The target is mouse RNA-binding protein 12B-A (Rbm12b1).

Target sequence: FYVHLKNLSLNTNKRDLRNLFRDTDLTNDQIKFVYKDERRTRYAFVMFKNQKDYNTALGLHKTVLQYRPVLIDPVSR

Starting antibody Fv, with heavy (H:) and light (L:) chains each numbered sequentially: VH: QVQLVQSGAEVKKPGASVKVSCKGSGYTFTDYYMHWVRQAPGQRLEWIGEINPYSGDTKYNQKFKGRVTLTVDISASTAYMELSSLRSEDTAVYYCARDEGYSDAFDIWGQGTLVTVSS VL: DVVMTQSPLSLPVTPGEPASISCRSSQSLVYSEGYTYLSWYLQKPGQSPQLLIYKVSNRDSGVPDRFSGSGSGTDFTLKISRVEAEDVGVYYCMQGTHWPYTFGQGTKVEIK

Structure prediction before any mutation:
């Protein structure tokens, strides 16, 4: 179960994301920031281990984190 | 509102250096990459380099590597571009530009700084 | 470096009529995560460039909907559905997929 995070602050770290998703069972190895040319982008992927946590995460779409509404989309294959 | 204000025009001799400033206001300075772009008379825009104001990390167009240095003063919300060993071919308008993402969209540009290099 | 080629370089237009500007890249602009970093800028006489379109087809905030972008891979188009007098200036495409980032030569749009 993967979600695509968009519009992140360039300064967002894994602790910030664990706090955003605090109602889920999320660990750092489930979080992958997207880099372009070895530079941080505003994108990340997060894997959830079950449907409940995945649905909880999707429900946080547009939650403000570090002054930016985080966009949270399902990942399609 | 969100704006980038650059330092004034410069006249330099070949071999000198120039340092152009770019002050950002109305936004969180450290949350956006800053780019520098120049436009020689009658020529296309040319990317010079970028800086992450939070980390200080830089990346330069290899055409300018060794002659250009990008820096920031976070407390002043100001980015700087220094170009050394100036040649007449460096005569151009120099712009700073804010990047909304990363190489995604230069959404805010400074007013430009004319640098003239002549003997 | 990725070469960006615009056509036409000069585009005289009659107000109220459509305009179309082509931008072609020497390499695909699709990055590995699937996004295409192609943007369009307008530089009005005596002004700095201003963003119109980013990632091929997304209008920047405040840009009129008469501006639209399309294309994929190496071929991209900016369209103006009905040109207005305020649209005069030089239009540039830029690629941000490959380092170093590069611009097209520009297309000068003017009222005939």
């Amino acid at each position: 179960f993967y979600v695509h995070l968009k519009n992140l602050s360039l300064n967002t770290n894994k602790r910030d994301l664990r706090n955003l998703f605090r109602d889920t069972d999320l660990t750092n190895d489930q979080i992958k920031f997207v880099y372009k040319d070895e530079r941080r982008t505003r994108y990340a992927f997060v894997m959830f281990k079950n449907q409940k946590d995945y649905n909880t995460a999707l429900g946080l779409h547009k939650t403000v984190l570090q002054y930016r509404p985080v966009l949270i989309d399902p990942v399609s294959r | 509102q969100v704006q980038l204000v650059q330092s004034g025009a410069e006249v330099k001799k070949p071999g000198a250096s120039v340092k152009v400033s770019c002050k950002g206001s109305g936004y969180t300075f450290t949350d956006y990459y800053m780019h520098w772009v120049r436009q020689a008379p009658g020529q296309r825009l040319e990317w010079i380099g970028e800086i992450n104001p939070y980390s200080g990390d830089t990346k330069y167009n290899q055409k300018f590597k060794g002659r250009v240095t990008l820096t920031v003063d976070i407390s002043a919300s100001t980015a700087y571009m220094e170009l050394s060993s100036l040649r007449s071919e460096d005569t151009a308008v120099y712009y700073c530009a804010r990047d909304e993402g990363y190489s995604d969209a230069f959404d805010i540009w400074g007013q430009g700084t004319l640098v003239t290099v002549s003997s | 470096d990725v070469v960006m080629t615009q056509s036409p370089l000069s585009l005289p237009v009659t107000p109220g009529e459509p305009a179309s500007i082509s931008c072609r890249s020497s390499q695909s602009l699709v990055y590995s995560e699937g996004y295409t970093y192609l943007s369009w800028y307008l530089q009005k006489p005596g002004q700095s460039p201003q963003l119109l379109i980013y990632k091929v087809s997304n209008r920047d905030s405040g840009v009129p909907d008469r501006f639209s972008g399309s294309g994929s891979g190496t071929d991209f188009t900016l369209k103006i559905s009905r040109v207005e007098a305020e649209d005069v200036g030089v239009y540039y495409c830029m690629q941000g997929t490959h380092w170093p980032y590069t611009f097209g030569q520009g297309t000068k749009v003017e009222i005939k």

All structures and outcomes here are computed rather than measured, and real binding may differ.

In the H:S103Y+H:D104H variant, predicted recognition of the target is far poorer than in the starting design. Neither CDR-H3 residue has a steady target contact beforehand, and afterward the binder cannot be placed reliably. Removing a negative charge may be costly against a site rich in arginine and lysine, but neither swap is tested alone.

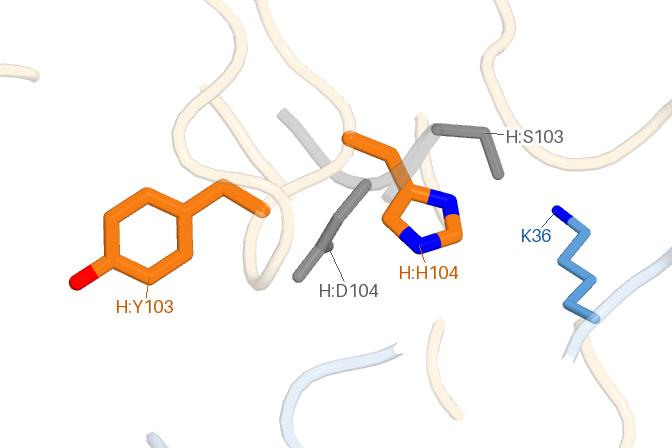
H:S103Y+H:D104H near target K36, with old side chains in gray, new ones in orange and the target in blue. The close-ups each come from a single predicted structure, whose polar contacts are dashed; the text goes by what most predictions agree on, which may be fewer bonds.

Against the target, H:S103Y+L:S39Y makes for a worse predicted binder. Two small serines, in CDR-H3 and CDR-L1, become bulky aromatics. Neither serine steadily touches the target, and the new pose is too uncertain to explain the loss.

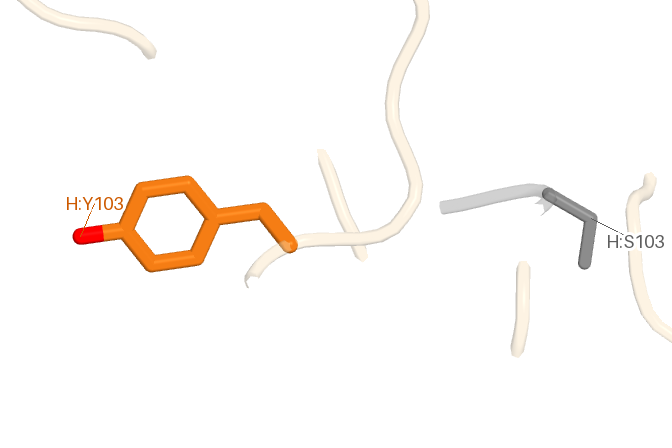
H:S103Y, with the old binder superimposed on the new pose.

In the model, H:Y54S+H:D57Y+H:Y102W+H:S103Y renders the binder stickier toward the target. In CDR-H2, H:S54 gives up the tyrosine's packing on target N11, while H:Y57 lies against target E38 and R39, where the aspartate had no lasting contact. In CDR-H3, H:W102 meets target K6, N7 and L71, whereas the tyrosine only grazed T41. H:Y103 finds no steady partner.

Elsewhere, H:T30 gains a hydrogen bond to target N11 and L:W99 packs against R39, though several other light-chain contacts disappear. The new aromatic packing plausibly helps, but the credit belongs to the group. All four swaps carry forward.

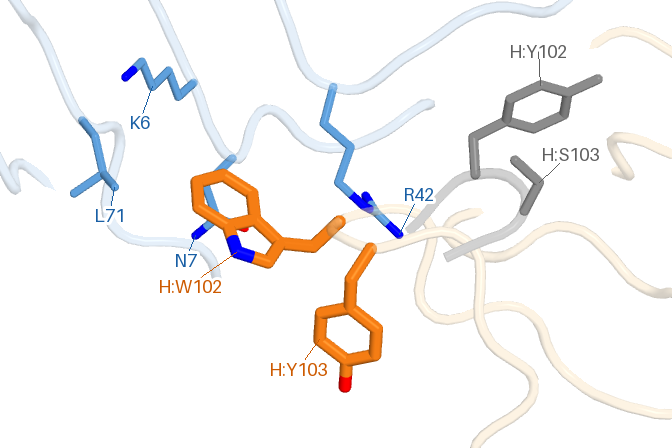
H:Y102W+H:S103Y with target K6, N7, R42 and L71, the old binder overlaid on the new pose.

Our model suggests that H:S55Y hinders recognition of the target. This CDR-H2 serine has no stable contact, and the tyrosine merely brushes target E38 and R40. Although H:W102 gains contacts, H:E100 loses its backbone hydrogen bond to target R42 and its salt bridge to R68, which may explain the decline.

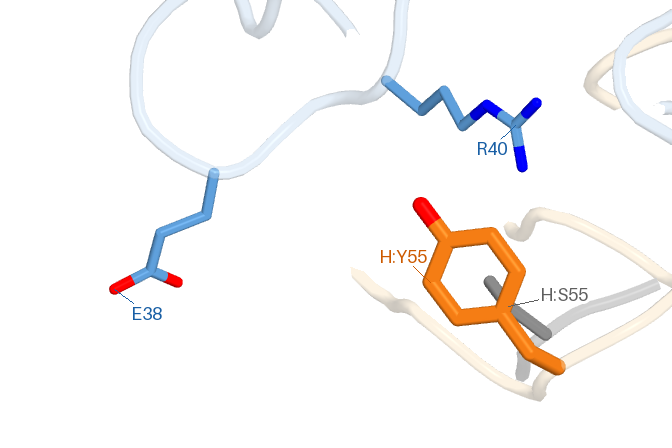
H:S55Y beside target E38 and R40.

With L:K55G in place, the binder is predicted to slightly outperform the best design so far. Neither lysine nor glycine at this CDR-L2 position holds on to the target, but L:Y35 gains packing on target Y43 and L:Y101 a hydrogen bond to R39. The benefit is probably indirect, perhaps from removing a positive charge near a basic surface. The swap is kept.

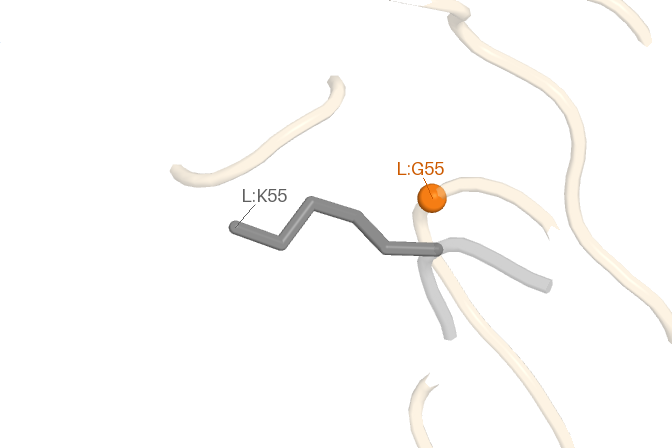
L:K55G in close-up.

In the L:G34D variant, predicted recognition is about equal to that of the best design so far. This CDR-L1 position makes no steady contact before or after. L:Y35 gains a hydrogen bond to target H4, while L:W99 trades its hydrogen bond to target D37 for packing on K36 and D37. The glycine stays.

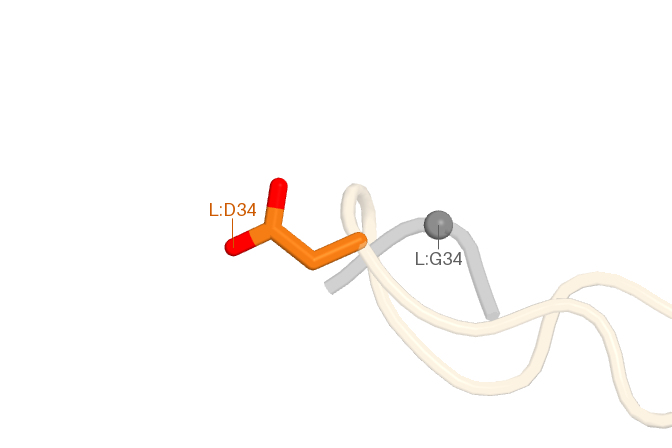
L:G34D in close-up.

Against the target, H:T28Y+L:W99Y makes for an essentially unchanged binder in the prediction. In CDR-H1, H:Y28 rests on target Y67, which the threonine scarcely reached. In CDR-L3, L:Y99 packs against target D37 but lacks the tryptophan's hydrogen bond to it and its contact with R39. Gains and losses may cancel, and neither swap is kept.

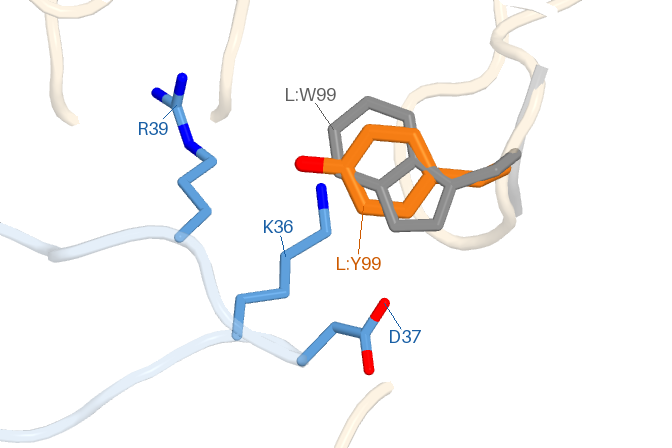
L:W99Y with target K36, D37 and R39.

As modelled, H:K59R+L:G34D renders the binder no more or less sticky toward the target. Neither original residue has a steady contact, nor does L:D34. In CDR-H2, H:R59 brings its positive charge close to target K36 and R39, while L:W99 loses its hold on target D37 and R39. These changes look unfavorable, so the contacts do not explain the tie. The pair is set aside.

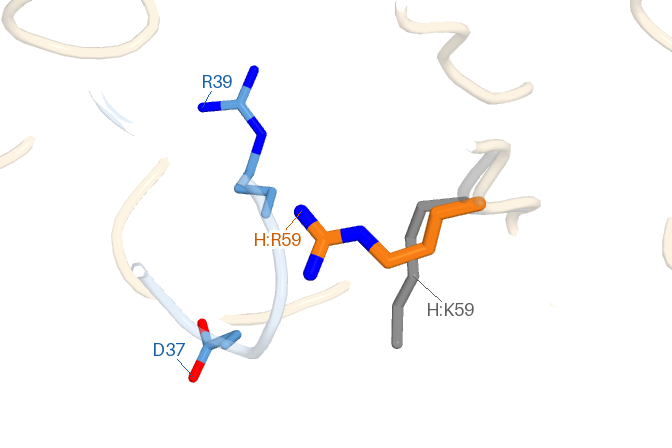
H:K59R near target D37 and R39.

Our model suggests that L:G96T has little effect on recognition. This CDR-L3 residue hydrogen-bonds to target K36 through its backbone, which either amino acid can supply. That probably explains the tolerance, and the glycine is retained.

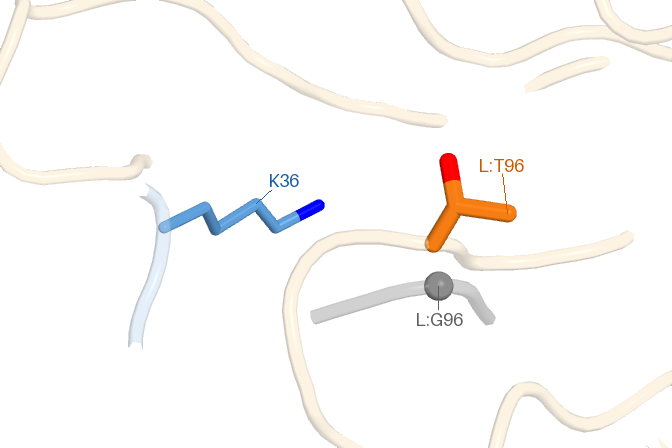
L:G96T beside target K36.

With H:Y57W in place, the binder is expected to outperform the best design so far. Both rings lie against target E38 and R39, but the larger indole may cover more of these long side chains. H:D31 also gains packing on target R68, and L:W99 exchanges its hydrogen bond to target D37 for packing. The tryptophan carries forward.

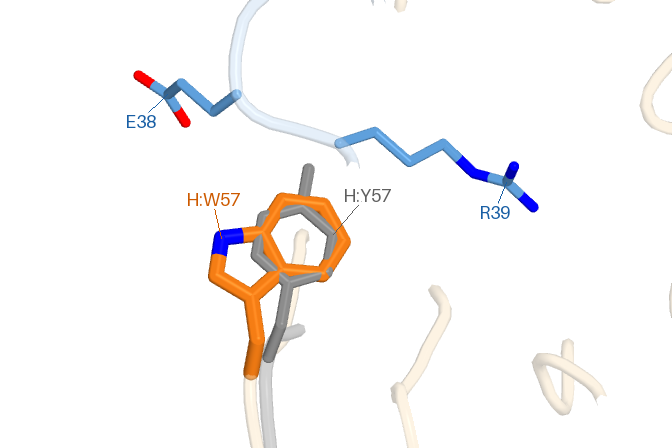
H:Y57W with target E38 and R39.

In the H:W57Y+H:W102Y+L:E33D variant, computed recognition is roughly level with that of the best design so far. H:Y57 still meets target E38 and R39. H:W102 by now only skims the target, whereas H:Y102 hydrogen-bonds to target N7 and packs against N7, R42 and Y43. Neither acid at L:33 in CDR-L1 has a steady partner. A gain at H:102 may offset the smaller ring at H:57. None of the swaps is kept.

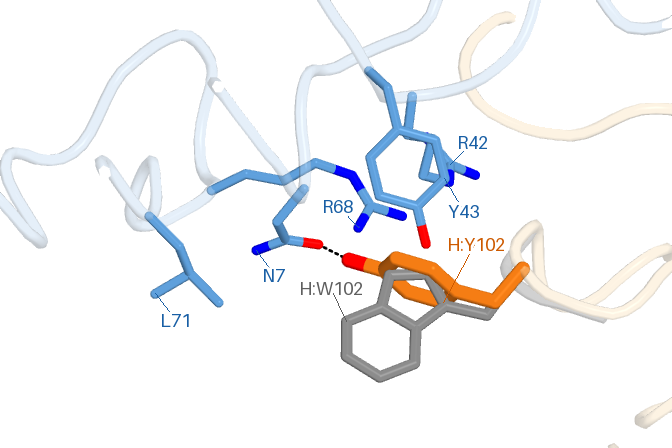
H:W102Y among target N7, R42, Y43, R68 and L71.

Against the target, H:E100Q+H:W102Y makes for a binder of about the same predicted strength. Glutamate and glutamine at H:100 in CDR-H3 both make only glancing contact. H:Y102 again hydrogen-bonds to target N7, this time without the packing. Losing a negative charge near target R42 and R68 might cancel a benefit, and the pair is dropped.

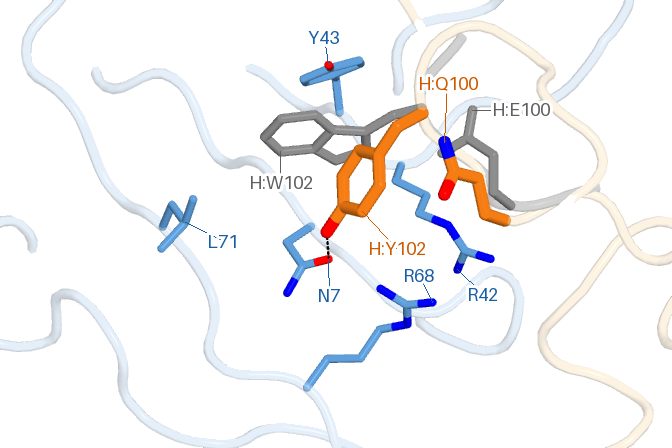
H:E100Q+H:W102Y with target N7, R42, Y43, R68 and L71.

In the prediction, H:T28Y alone leaves the binder about as sticky as before. The ring turns a light touch on target Y67 into packing, but neighboring H:D31 loses its packing on target R68 and H:Y32 its hydrogen bond to the same arginine. The exchange appears even, and the swap is not adopted here.

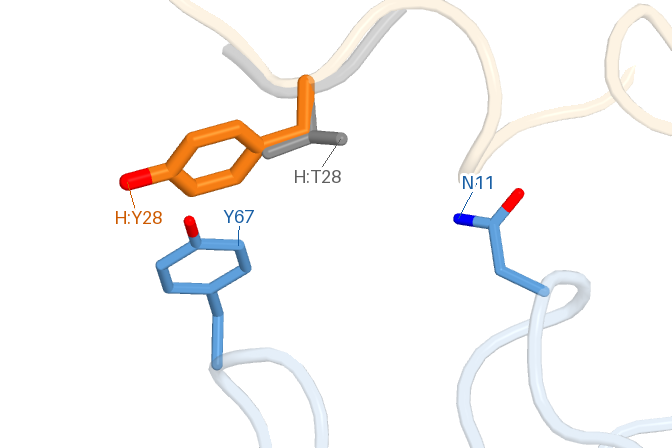
H:T28Y near target N11 and Y67.

Our model suggests that H:W57K hinders recognition of the target. Lysine forms a salt bridge with target E38 but gives up the ring's packing on E38 and R39. Hydrogen bonds from H:T30 to target N11 and from H:Y33 to the backbone of target R40 also vanish. A broad, flat surface seems to matter more here than a charge pair.

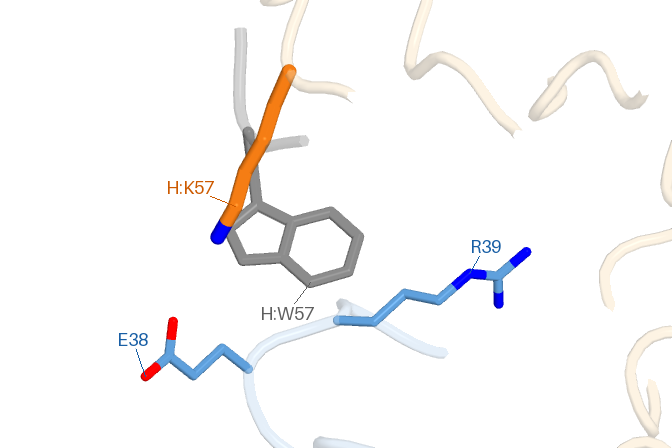
H:W57K with target E38 and R39.

With H:T28Y+H:W102Y in place, the binder is predicted to outperform the best design so far. Both positions start with only marginal contacts. H:Y28 now packs against target Y67, while H:Y102 hydrogen-bonds to the side chain and backbone of target N7 and nestles against N7, R42 and Y43. Tyrosine offers both a ring and a hydroxyl, which suits this polar patch, and nothing is lost elsewhere. Since H:T28Y alone is neutral, the gain likely comes from H:W102Y or from the pairing. Both swaps are kept.

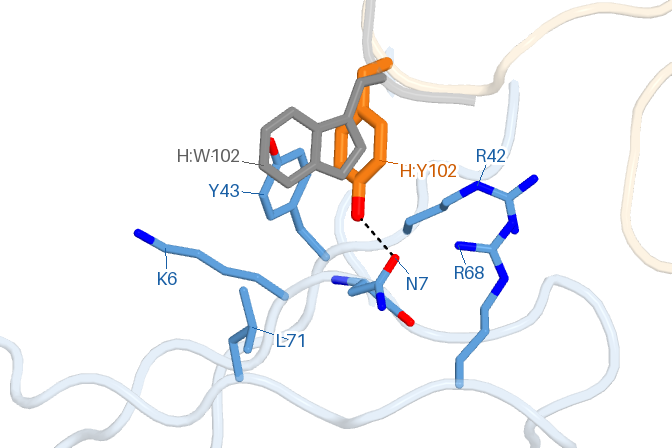
H:W102Y among target K6, N7, R42, Y43, R68 and L71.

In the H:S54N+L:Y101A variant, predicted recognition is poorer than in the best design so far. H:N54 replaces the serine's hydrogen bond to the backbone of target L10 with a hydrogen bond and packing at N11, apparently displacing H:T30 from that partner. In CDR-L3, L:A101 loses the tyrosine's faint contact with target K36 and R39. H:Y102 also loses a hydrogen bond to target N7 and its packing on R42. Either swap could be responsible, and both are discarded.

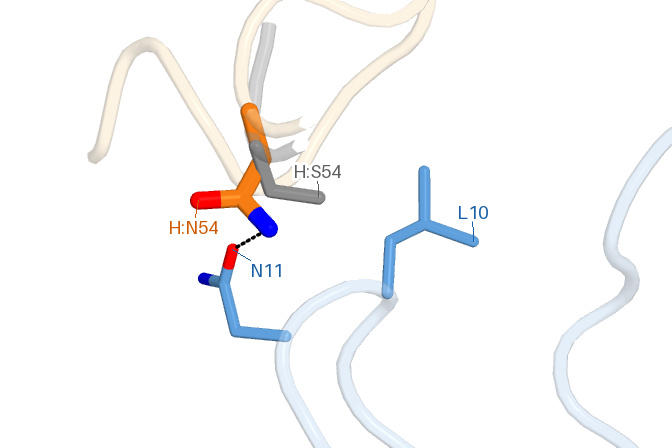
H:S54N beside target L10 and N11.

The best design overall is H:T28Y+H:Y54S+H:D57W+H:S103Y+L:K55G, with H:102 back to its original tyrosine. It is predicted to be a far better binder than the starting design, though confidence in its interface is moderate.

Final sequence: VH: QVQLVQSGAEVKKPGASVKVSCKGSGYYFTDYYMHWVRQAPGQRLEWIGEINPSSGWTKYNQKFKGRVTLTVDISASTAYMELSSLRSEDTAVYYCARDEGYYDAFDIWGQGTLVTVSS VL: DVVMTQSPLSLPVTPGEPASISCRSSQSLVYSEGYTYLSWYLQKPGQSPQLLIYGVSNRDSGVPDRFSGSGSGTDFTLKISRVEAEDVGVYYCMQGTHWPYTFGQGTKVEIK

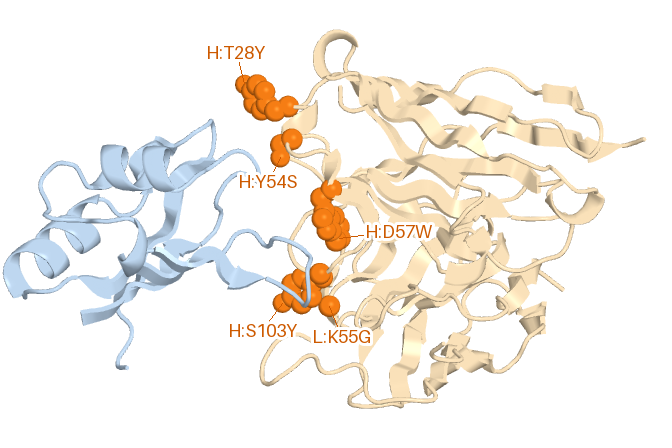
The final complex, with the target in pale blue, the binder in pale orange and side chains that differ from the start as orange spheres.

The predictions favor a binder that meets this target's basic residues with well-placed acids: H:D31 for target R42 and R68, H:E50 and H:D99 for R39, and H:D104 for K36 and R39. Around these they favor aromatics, notably tryptophan at H:57 against target E38 and R39, and tyrosine at H:102 against N7, R42 and Y43, paired with H:Y28 on Y67. H:Y32, H:Y33 and L:Y35 add hydrogen bonds, while L:Y31, L:Y37, L:W99 and the backbone of L:G96 hold the target loop from K36 to R39. Small polar residues, H:T30 and H:S54, suit target N11 and the L10 backbone.

The predictions argue against lysine at H:57 and tyrosine at H:55. They also suggest caution with H:D104H, L:S39Y, H:S54N and L:Y101A, although each of these fares poorly in combination and is never tested alone.